# Antibody Fv variants against a Pandoraea XRE family transcriptional regulator

The target, an XRE family transcriptional regulator from Pandoraea: MTIHHTHQLAILGEILIHSRHAKHLTTAELASHLNRPESFVIEYESGEYRLDLPELVDIADALGIDIVELVNLYQQRIWLSTARS

The starting Fv, with its heavy chain (HC) and light chain (LC) each numbered sequentially: VH: EVQLLESGGGLVQPGGSLRLSCAASGFTYSSYGSSWVRQAPGKGLEWVSSIIIPTGTTYYADSVKGRFTISRDNSKNTLYLQMNSLRAEDTAVYYCARLVPVDNDGDRTEMVWGQGTTVTVSS VL: QAVLTQPASLSASPGASASLTCTLRSGFNVDANIIYWYQQKPGSPPQYLLRYLSDSDKQQGSGVPSRFSGSKDASANAGILLISGLQSEDEADYYCMITYNNRLVFGGGTKLTVL

Predicted structure:
């Protein structure tokens, strides 16, 4: 796994944690809906697992999130973050 | 303390040009995104342009696209707005606004505004 | 149609509360957007008050009194700025804002009068 985008992956993970909590789902329940191991949910929420676009769309569908809204929220959170070089 | 100081406003005829400057102290523009926001007399706030980190990508309101150019000079810690083909409807106070960190970790940011510089476009 | 709609004016008495709304146009979901709030007094630049996404993801501006708070009314697709214990210095224009596609989108502003 490359170390690029570690900050961005952490931000995405936080958004997805908050979205899962809003649906009152545990990591195990969401993993079951996704037909994936619970470790998959734990790892992408921590930013340790790099989601690809199909995986992200599947997660958004499971959470009832419009993918365009999710990308917009991600951009909003990136806008708010400090740039550390 | 972060401070933003705009300059370069003034009276100009329609079709003219002005360059606005926003000098910053307390941080560098290369580290954080910057915006220009204007307010016409008696009107609300209107976003004009932004430059985004880390890419340096620029964005413009449709009303100014093709006429205005946002840029920065990191060596002078200064943000610029080059305004060409000015119109009466560009008359406004122009504010420089930046997201800056407000804690030691840099996880919290808030928008800091300059005092504004007035642009009047009139025959 | 405007992306963000705010009432043009609102009046409230000292000591009371004011609830300022920022309604998002159809096609925008308030629950998926961070709502920023700014105060502007005559002759001064805007000043950041707070931003609100959710109760677990919000930020009060530096030096902004706790009587200012953010919330949302999902059924109205609206962000809300609540000002409790109104004081005469709270008389100002209030703007909401979102970011969308790396653009800043402002509401039209609400003039709050404290009588």

Every structure and every effect on binding described here was computed rather than measured.

## 1. LC I34->L

The predicted consequence of LC I34->L was weakened binding. Isoleucine had packed against target L73 and R77. Leucine kept the backbone hydrogen bond to target Q76 but shifted its packing from L73 to Q76, and LC Y100 lost contact with target N72. Since the two side chains are isomers, shape probably mattered here.

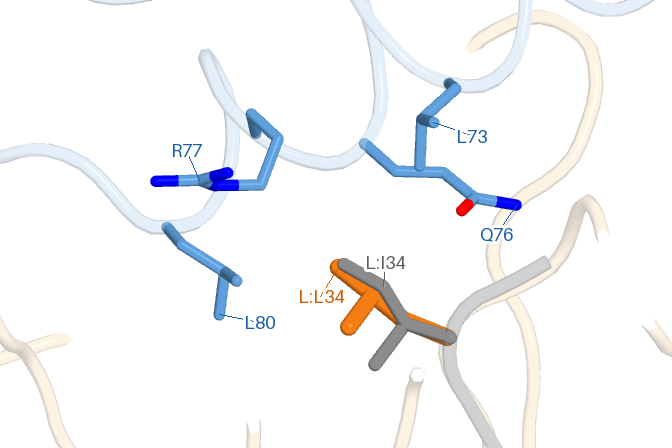
LC I34->L beside target L73, Q76, R77 and L80, with the old side chain gray, the new one orange and target residues blue. Only one of the repeated predictions is pictured each time, with dashes for its possible hydrogen bonds; the text follows the consensus of the predictions, so the two can differ.

## 2. HC S50->A/D105->L

As a result of HC S50->A/D105->L, predicted affinity decreased sharply. HC S50 had only grazed target W79, and HC D105 had no stable target contact. The variant could not be placed reliably, and the contacts did not explain the loss.

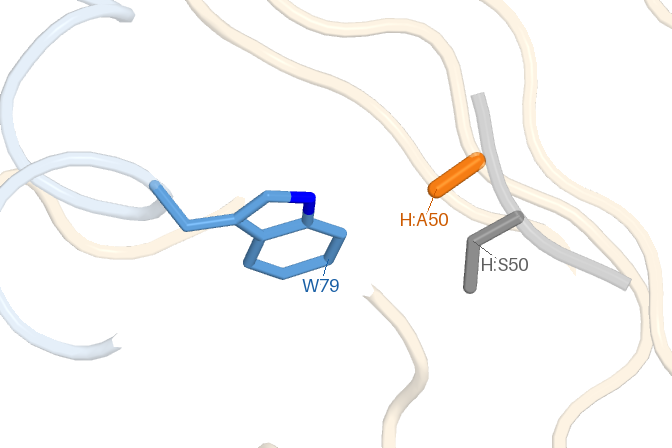
HC S50->A beside target W79.

## 3. HC T109->F

HC T109->F gave what was predicted to be a poorer binder than the parent sequence. Threonine had hydrogen-bonded to the backbone of target L80. No dependable pose emerged, but a phenylalanine side chain cannot make that bond, and its rigid bulk may have fitted badly.

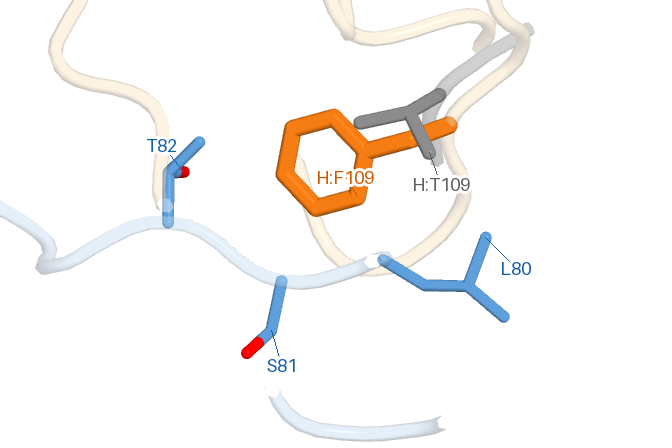
HC T109->F beside target L80, S81 and T82.

## 4. LC I34->V/S56->A

The computed affinity of the LC I34->V/S56->A variant came out behind that of the parent sequence. Valine shortened a side chain that had rested against target L73 and R77, while LC S56 had only skimmed target H18. Lost packing was a plausible cause, but the pose was uncertain and neither substitution was tried alone.

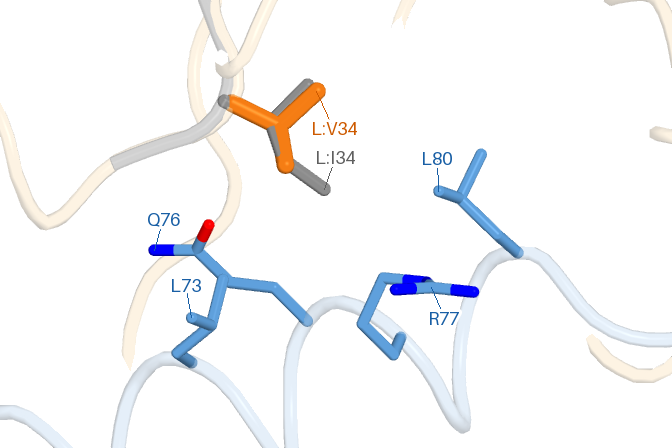
LC I34->V beside target L73, Q76, R77 and L80.

## 5. HC I53->W and LC I34->T/L53->F

HC I53->W with LC I34->T/L53->F amounted to a large predicted setback. LC I34 and L53 had both leaned on target L73, and HC I53 had brushed target A83. A polar group and a larger ring may have disturbed the fit around target L73, though no trustworthy pose supported this.

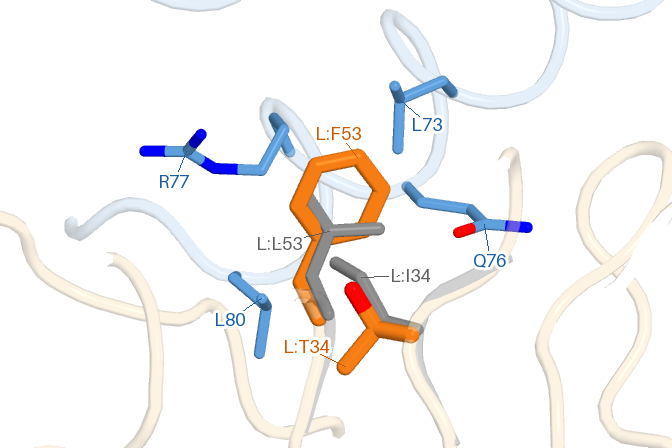
LC I34->T/L53->F laid onto the parent sequence's pose, with target L73, Q76, R77 and L80.

## 6. LC I34->T/R51->W

Judged against the parent sequence, the LC I34->T/R51->W variant's modelled hold on the target was far looser. Besides altering LC I34, it put a rigid indole in place of a flexible framework arginine that had lain against target L80. Crowding was possible, but the binding geometry stayed unresolved.

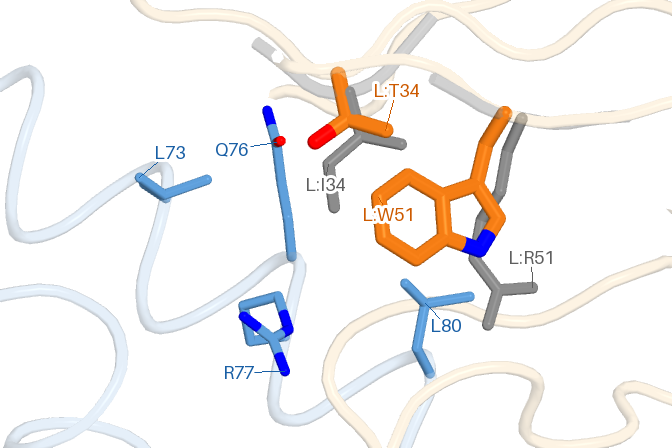
LC I34->T/R51->W laid onto the parent sequence's pose, with target L73, Q76, R77 and L80.

## 7. HC D107->R and LC I34->V

The computed consequence of HC D107->R with LC I34->V was greatly weakened binding. HC D107 had formed a salt bridge with target R84, so reversing its charge may have brought repulsion, while valine trimmed the side chain facing target L73. The pose was unreliable, and the two effects could not be separated.

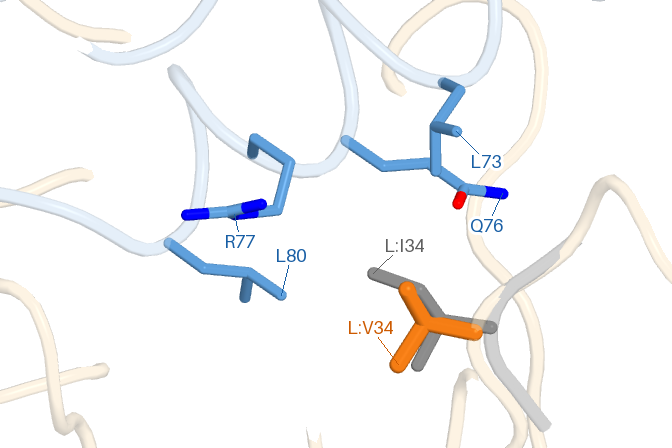
LC I34->V with target L73, Q76, R77 and L80.

## 8. HC S31->L and LC D57->E/N102->Y

As a result of HC S31->L with LC D57->E/N102->Y, predicted affinity increased. LC E57 kept the aspartate's salt bridge to target R77 and its packing against H18, and added a hydrogen bond to H18, probably through its longer reach. LC Y102 packed against target Q75, which asparagine had hardly reached. HC L31 made only glancing contact with target T82 and A83. All three were carried forward in the new parent sequence.

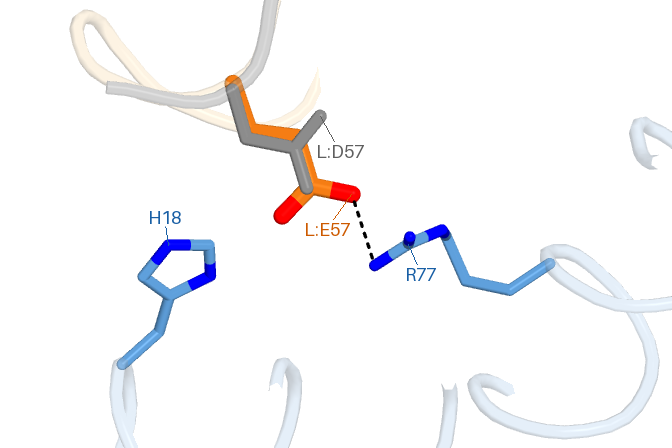
LC D57->E beside target H18 and R77.

## 9. LC Y102->N

The reversion LC Y102->N gave a binder expected to be poorer than the parent sequence. Packing against target Q75 faded to a light touch, and the salt bridge between HC D107 and target R84 also disappeared. This isolated the tyrosine as a contributor, and it was retained.

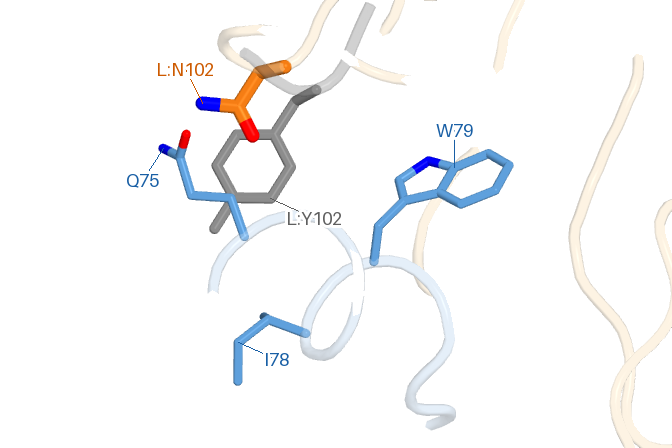
LC Y102->N beside target Q75, I78 and W79.

## 10. HC L31->S/G106->P

Set against the parent sequence, the HC L31->S/G106->P variant came out ahead in predicted affinity. HC position 31 stayed marginal. Proline lost glycine's backbone hydrogen bond to target T82 in this model, yet HC Y32 gained packing against target I78, W79 and S81. Proline may have stiffened CDR-H3 in a shape that let CDR-H1 settle closer, although neither substitution was isolated. This variant became the parent sequence.

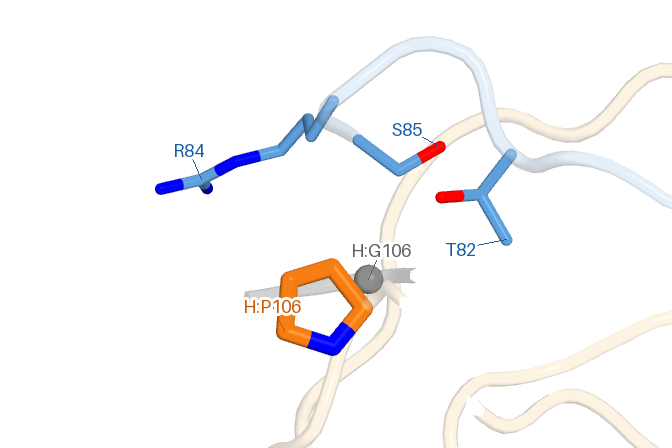
HC G106->P beside target T82, R84 and S85.

## 11. HC Y29->D and LC Y100->H/Y102->I

In sum, HC Y29->D with LC Y100->H/Y102->I was a predicted setback. HC D29 lost a faint contact with target R84, LC H100 scarcely reached target N72, and LC I102 kept target Q75 but not W79, which the tyrosine by then also covered. HC P106 gained packing against target T82, while HC Y32 left target I78 and W79. Losing broad aromatic surfaces was a plausible shared cause.

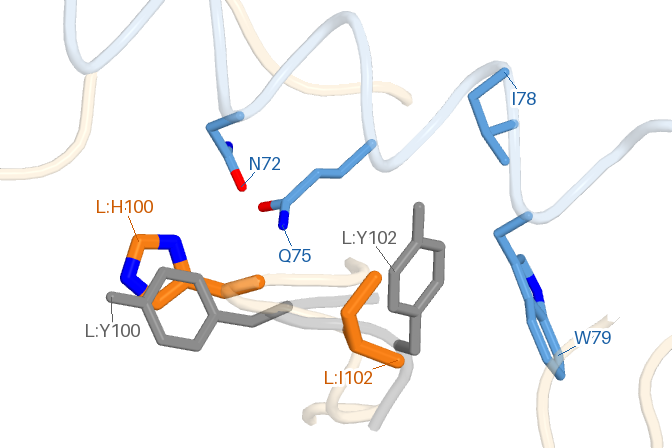
LC Y100->H/Y102->I beside target N72, Q75, I78 and W79.

## 12. LC R51->G/E57->R

The LC R51->G/E57->R variant's predicted grip on the target was much looser than the parent sequence's. Glycine removed the side chain that had met target L80, and arginine put a positive charge where glutamate had engaged target H18 and R77. Either could have hurt, and no credible pose was available to distinguish them.

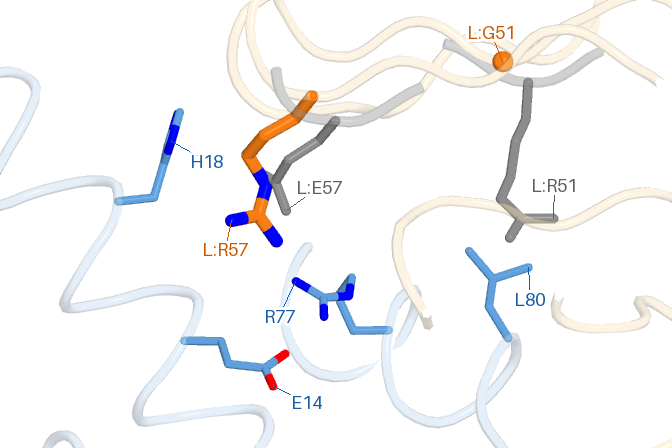
LC R51->G/E57->R beside target E14, H18, R77 and L80.

## 13. HC L99->P

The modelled consequence of HC L99->P was strengthened binding. Proline packed against target W79 and L80, as leucine had, and the differences lay elsewhere. HC T28 gained backbone hydrogen bonding with target S85, and HC Y32 traded target W79 for H7. Restraining the base of CDR-H3 may have helped align CDR-H1 with the target's C-terminal tail. The substitution joined the parent sequence.

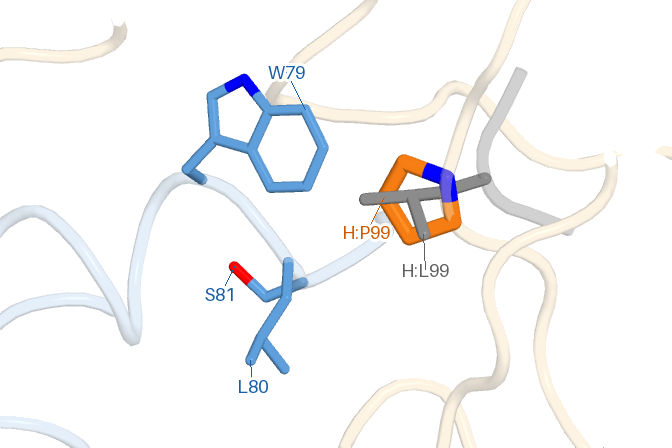
HC L99->P beside target W79, L80 and S81.

## 14. HC S50->W/P106->G and LC Y36->D

With HC S50->W/P106->G and LC Y36->D, computed affinity fell steeply. HC W50 packed against target W79, which serine had only grazed, but HC P99 and M111 lost that residue, suggesting displacement. HC T28 also lost its backbone pairing with target S85. Glycine kept the backbone hydrogen bond to target T82 that proline had by then regained, but may have loosened the loop, and LC D36 brought a charge near nonpolar target L80. New contacts with target Q75 and S81 evidently did not compensate.

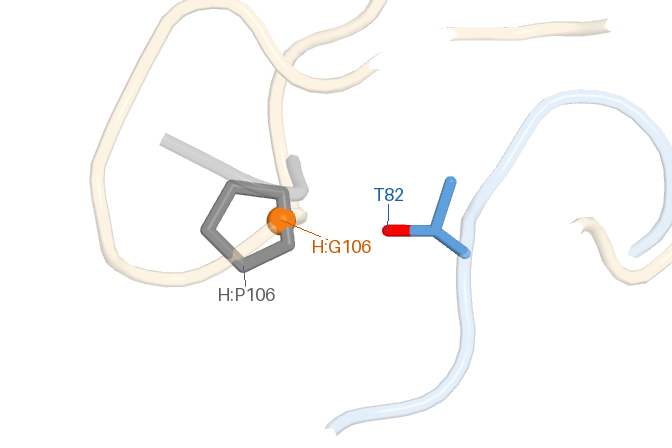
HC P106->G beside target T82.

## 15. LC Y102->V

LC Y102->V yielded a poorer predicted binder than the parent sequence. Tyrosine had lain across target Q75 and W79, whereas valine only brushed them. Together with the asparagine variant, this suggested that a short side chain, polar or not, could not span the site.

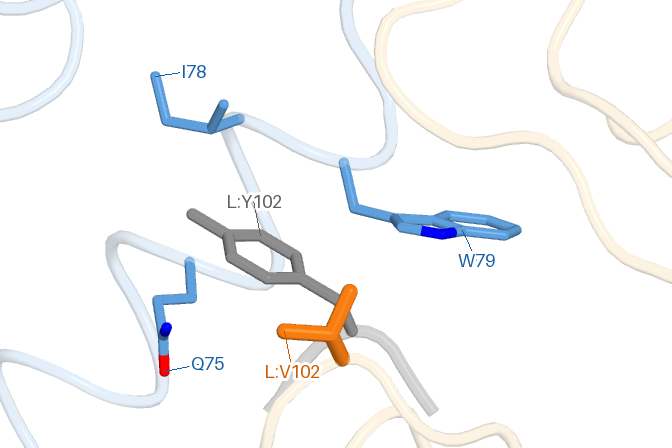
LC Y102->V beside target Q75, I78 and W79.

## 16. LC I34->T

The expected affinity of the LC I34->T variant fell behind that of the parent sequence. Threonine kept the backbone hydrogen bond to target Q76 and added another through its hydroxyl, but gave up packing against target L73. A further backbone bond to target Q76 passed from LC T99 to LC A32. The hydrophobic contact appeared to be worth more than the added polar one.

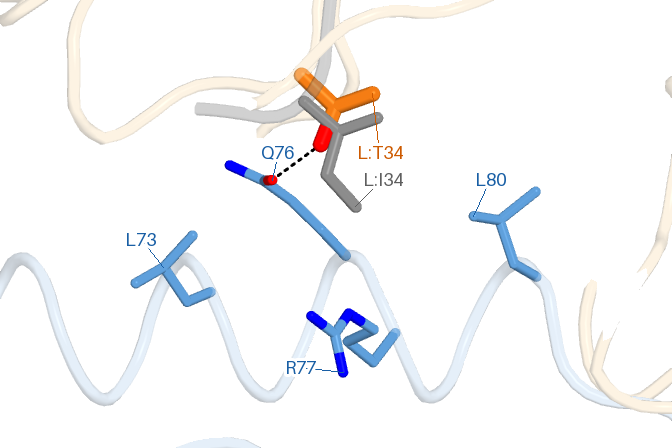
LC I34->T beside target L73, Q76, R77 and L80.

## 17. HC T109->Q

Overall, HC T109->Q was predicted to be a roughly neutral change. Glutamine lost the hydrogen bond to the backbone of target L80 but packed against that residue instead. The bond therefore seemed replaceable, and phenylalanine's earlier cost more likely reflected its shape. The parent sequence kept threonine.

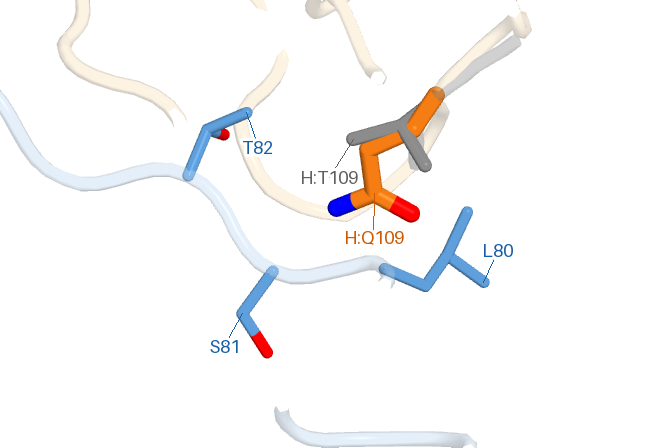
HC T109->Q beside target L80, S81 and T82.

## The final design and the target's preferences

The best design was variant 13, which carried HC L99->P/G106->P and LC D57->E/N102->Y and was predicted to bind far better than the start.

Its sequence: VH: EVQLLESGGGLVQPGGSLRLSCAASGFTYSSYGSSWVRQAPGKGLEWVSSIIIPTGTTYYADSVKGRFTISRDNSKNTLYLQMNSLRAEDTAVYYCARPVPVDNDPDRTEMVWGQGTTVTVSS VL: QAVLTQPASLSASPGASASLTCTLRSGFNVDANIIYWYQQKPGSPPQYLLRYLSDSEKQQGSGVPSRFSGSKDASANAGILLISGLQSEDEADYYCMITYNYRLVFGGGTKLTVL

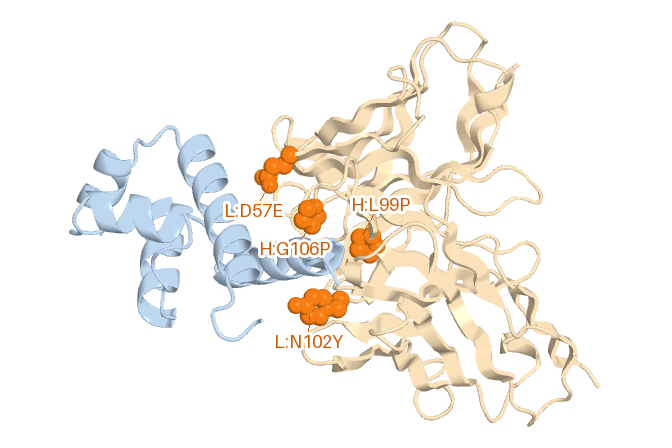
The final complex, with the target pale blue, the binder pale orange and side chains that differ from the start as orange spheres.

Along the target's C-terminal helix, the predictions favored close-fitting nonpolar contact: isoleucine at LC 34 against target L73, a large aromatic at LC 102 across target Q75 and W79, and HC I52, P99 and M111 with LC L104 around target W79. The best design also kept LC R51 against target L80, hydrogen bonds from LC N29 and N33 to target E69, N72 and Q76, and a long acidic side chain at LC 57 facing target H18 and R77.

In CDR-H3 the predictions favored proline at HC 99 and, less certainly, at HC 106, with the CDR-H1 backbone pairing along the target's tail and HC Y32 packed beside it. HC 109 accepted threonine or glutamine.

They disfavored leucine or threonine at LC 34, short side chains at LC 102 and phenylalanine at HC 109. Charge reversal at LC 57 or HC 107, replacement of LC R51 and tryptophan at HC 50 also looked worth avoiding, though each was tried only alongside other substitutions.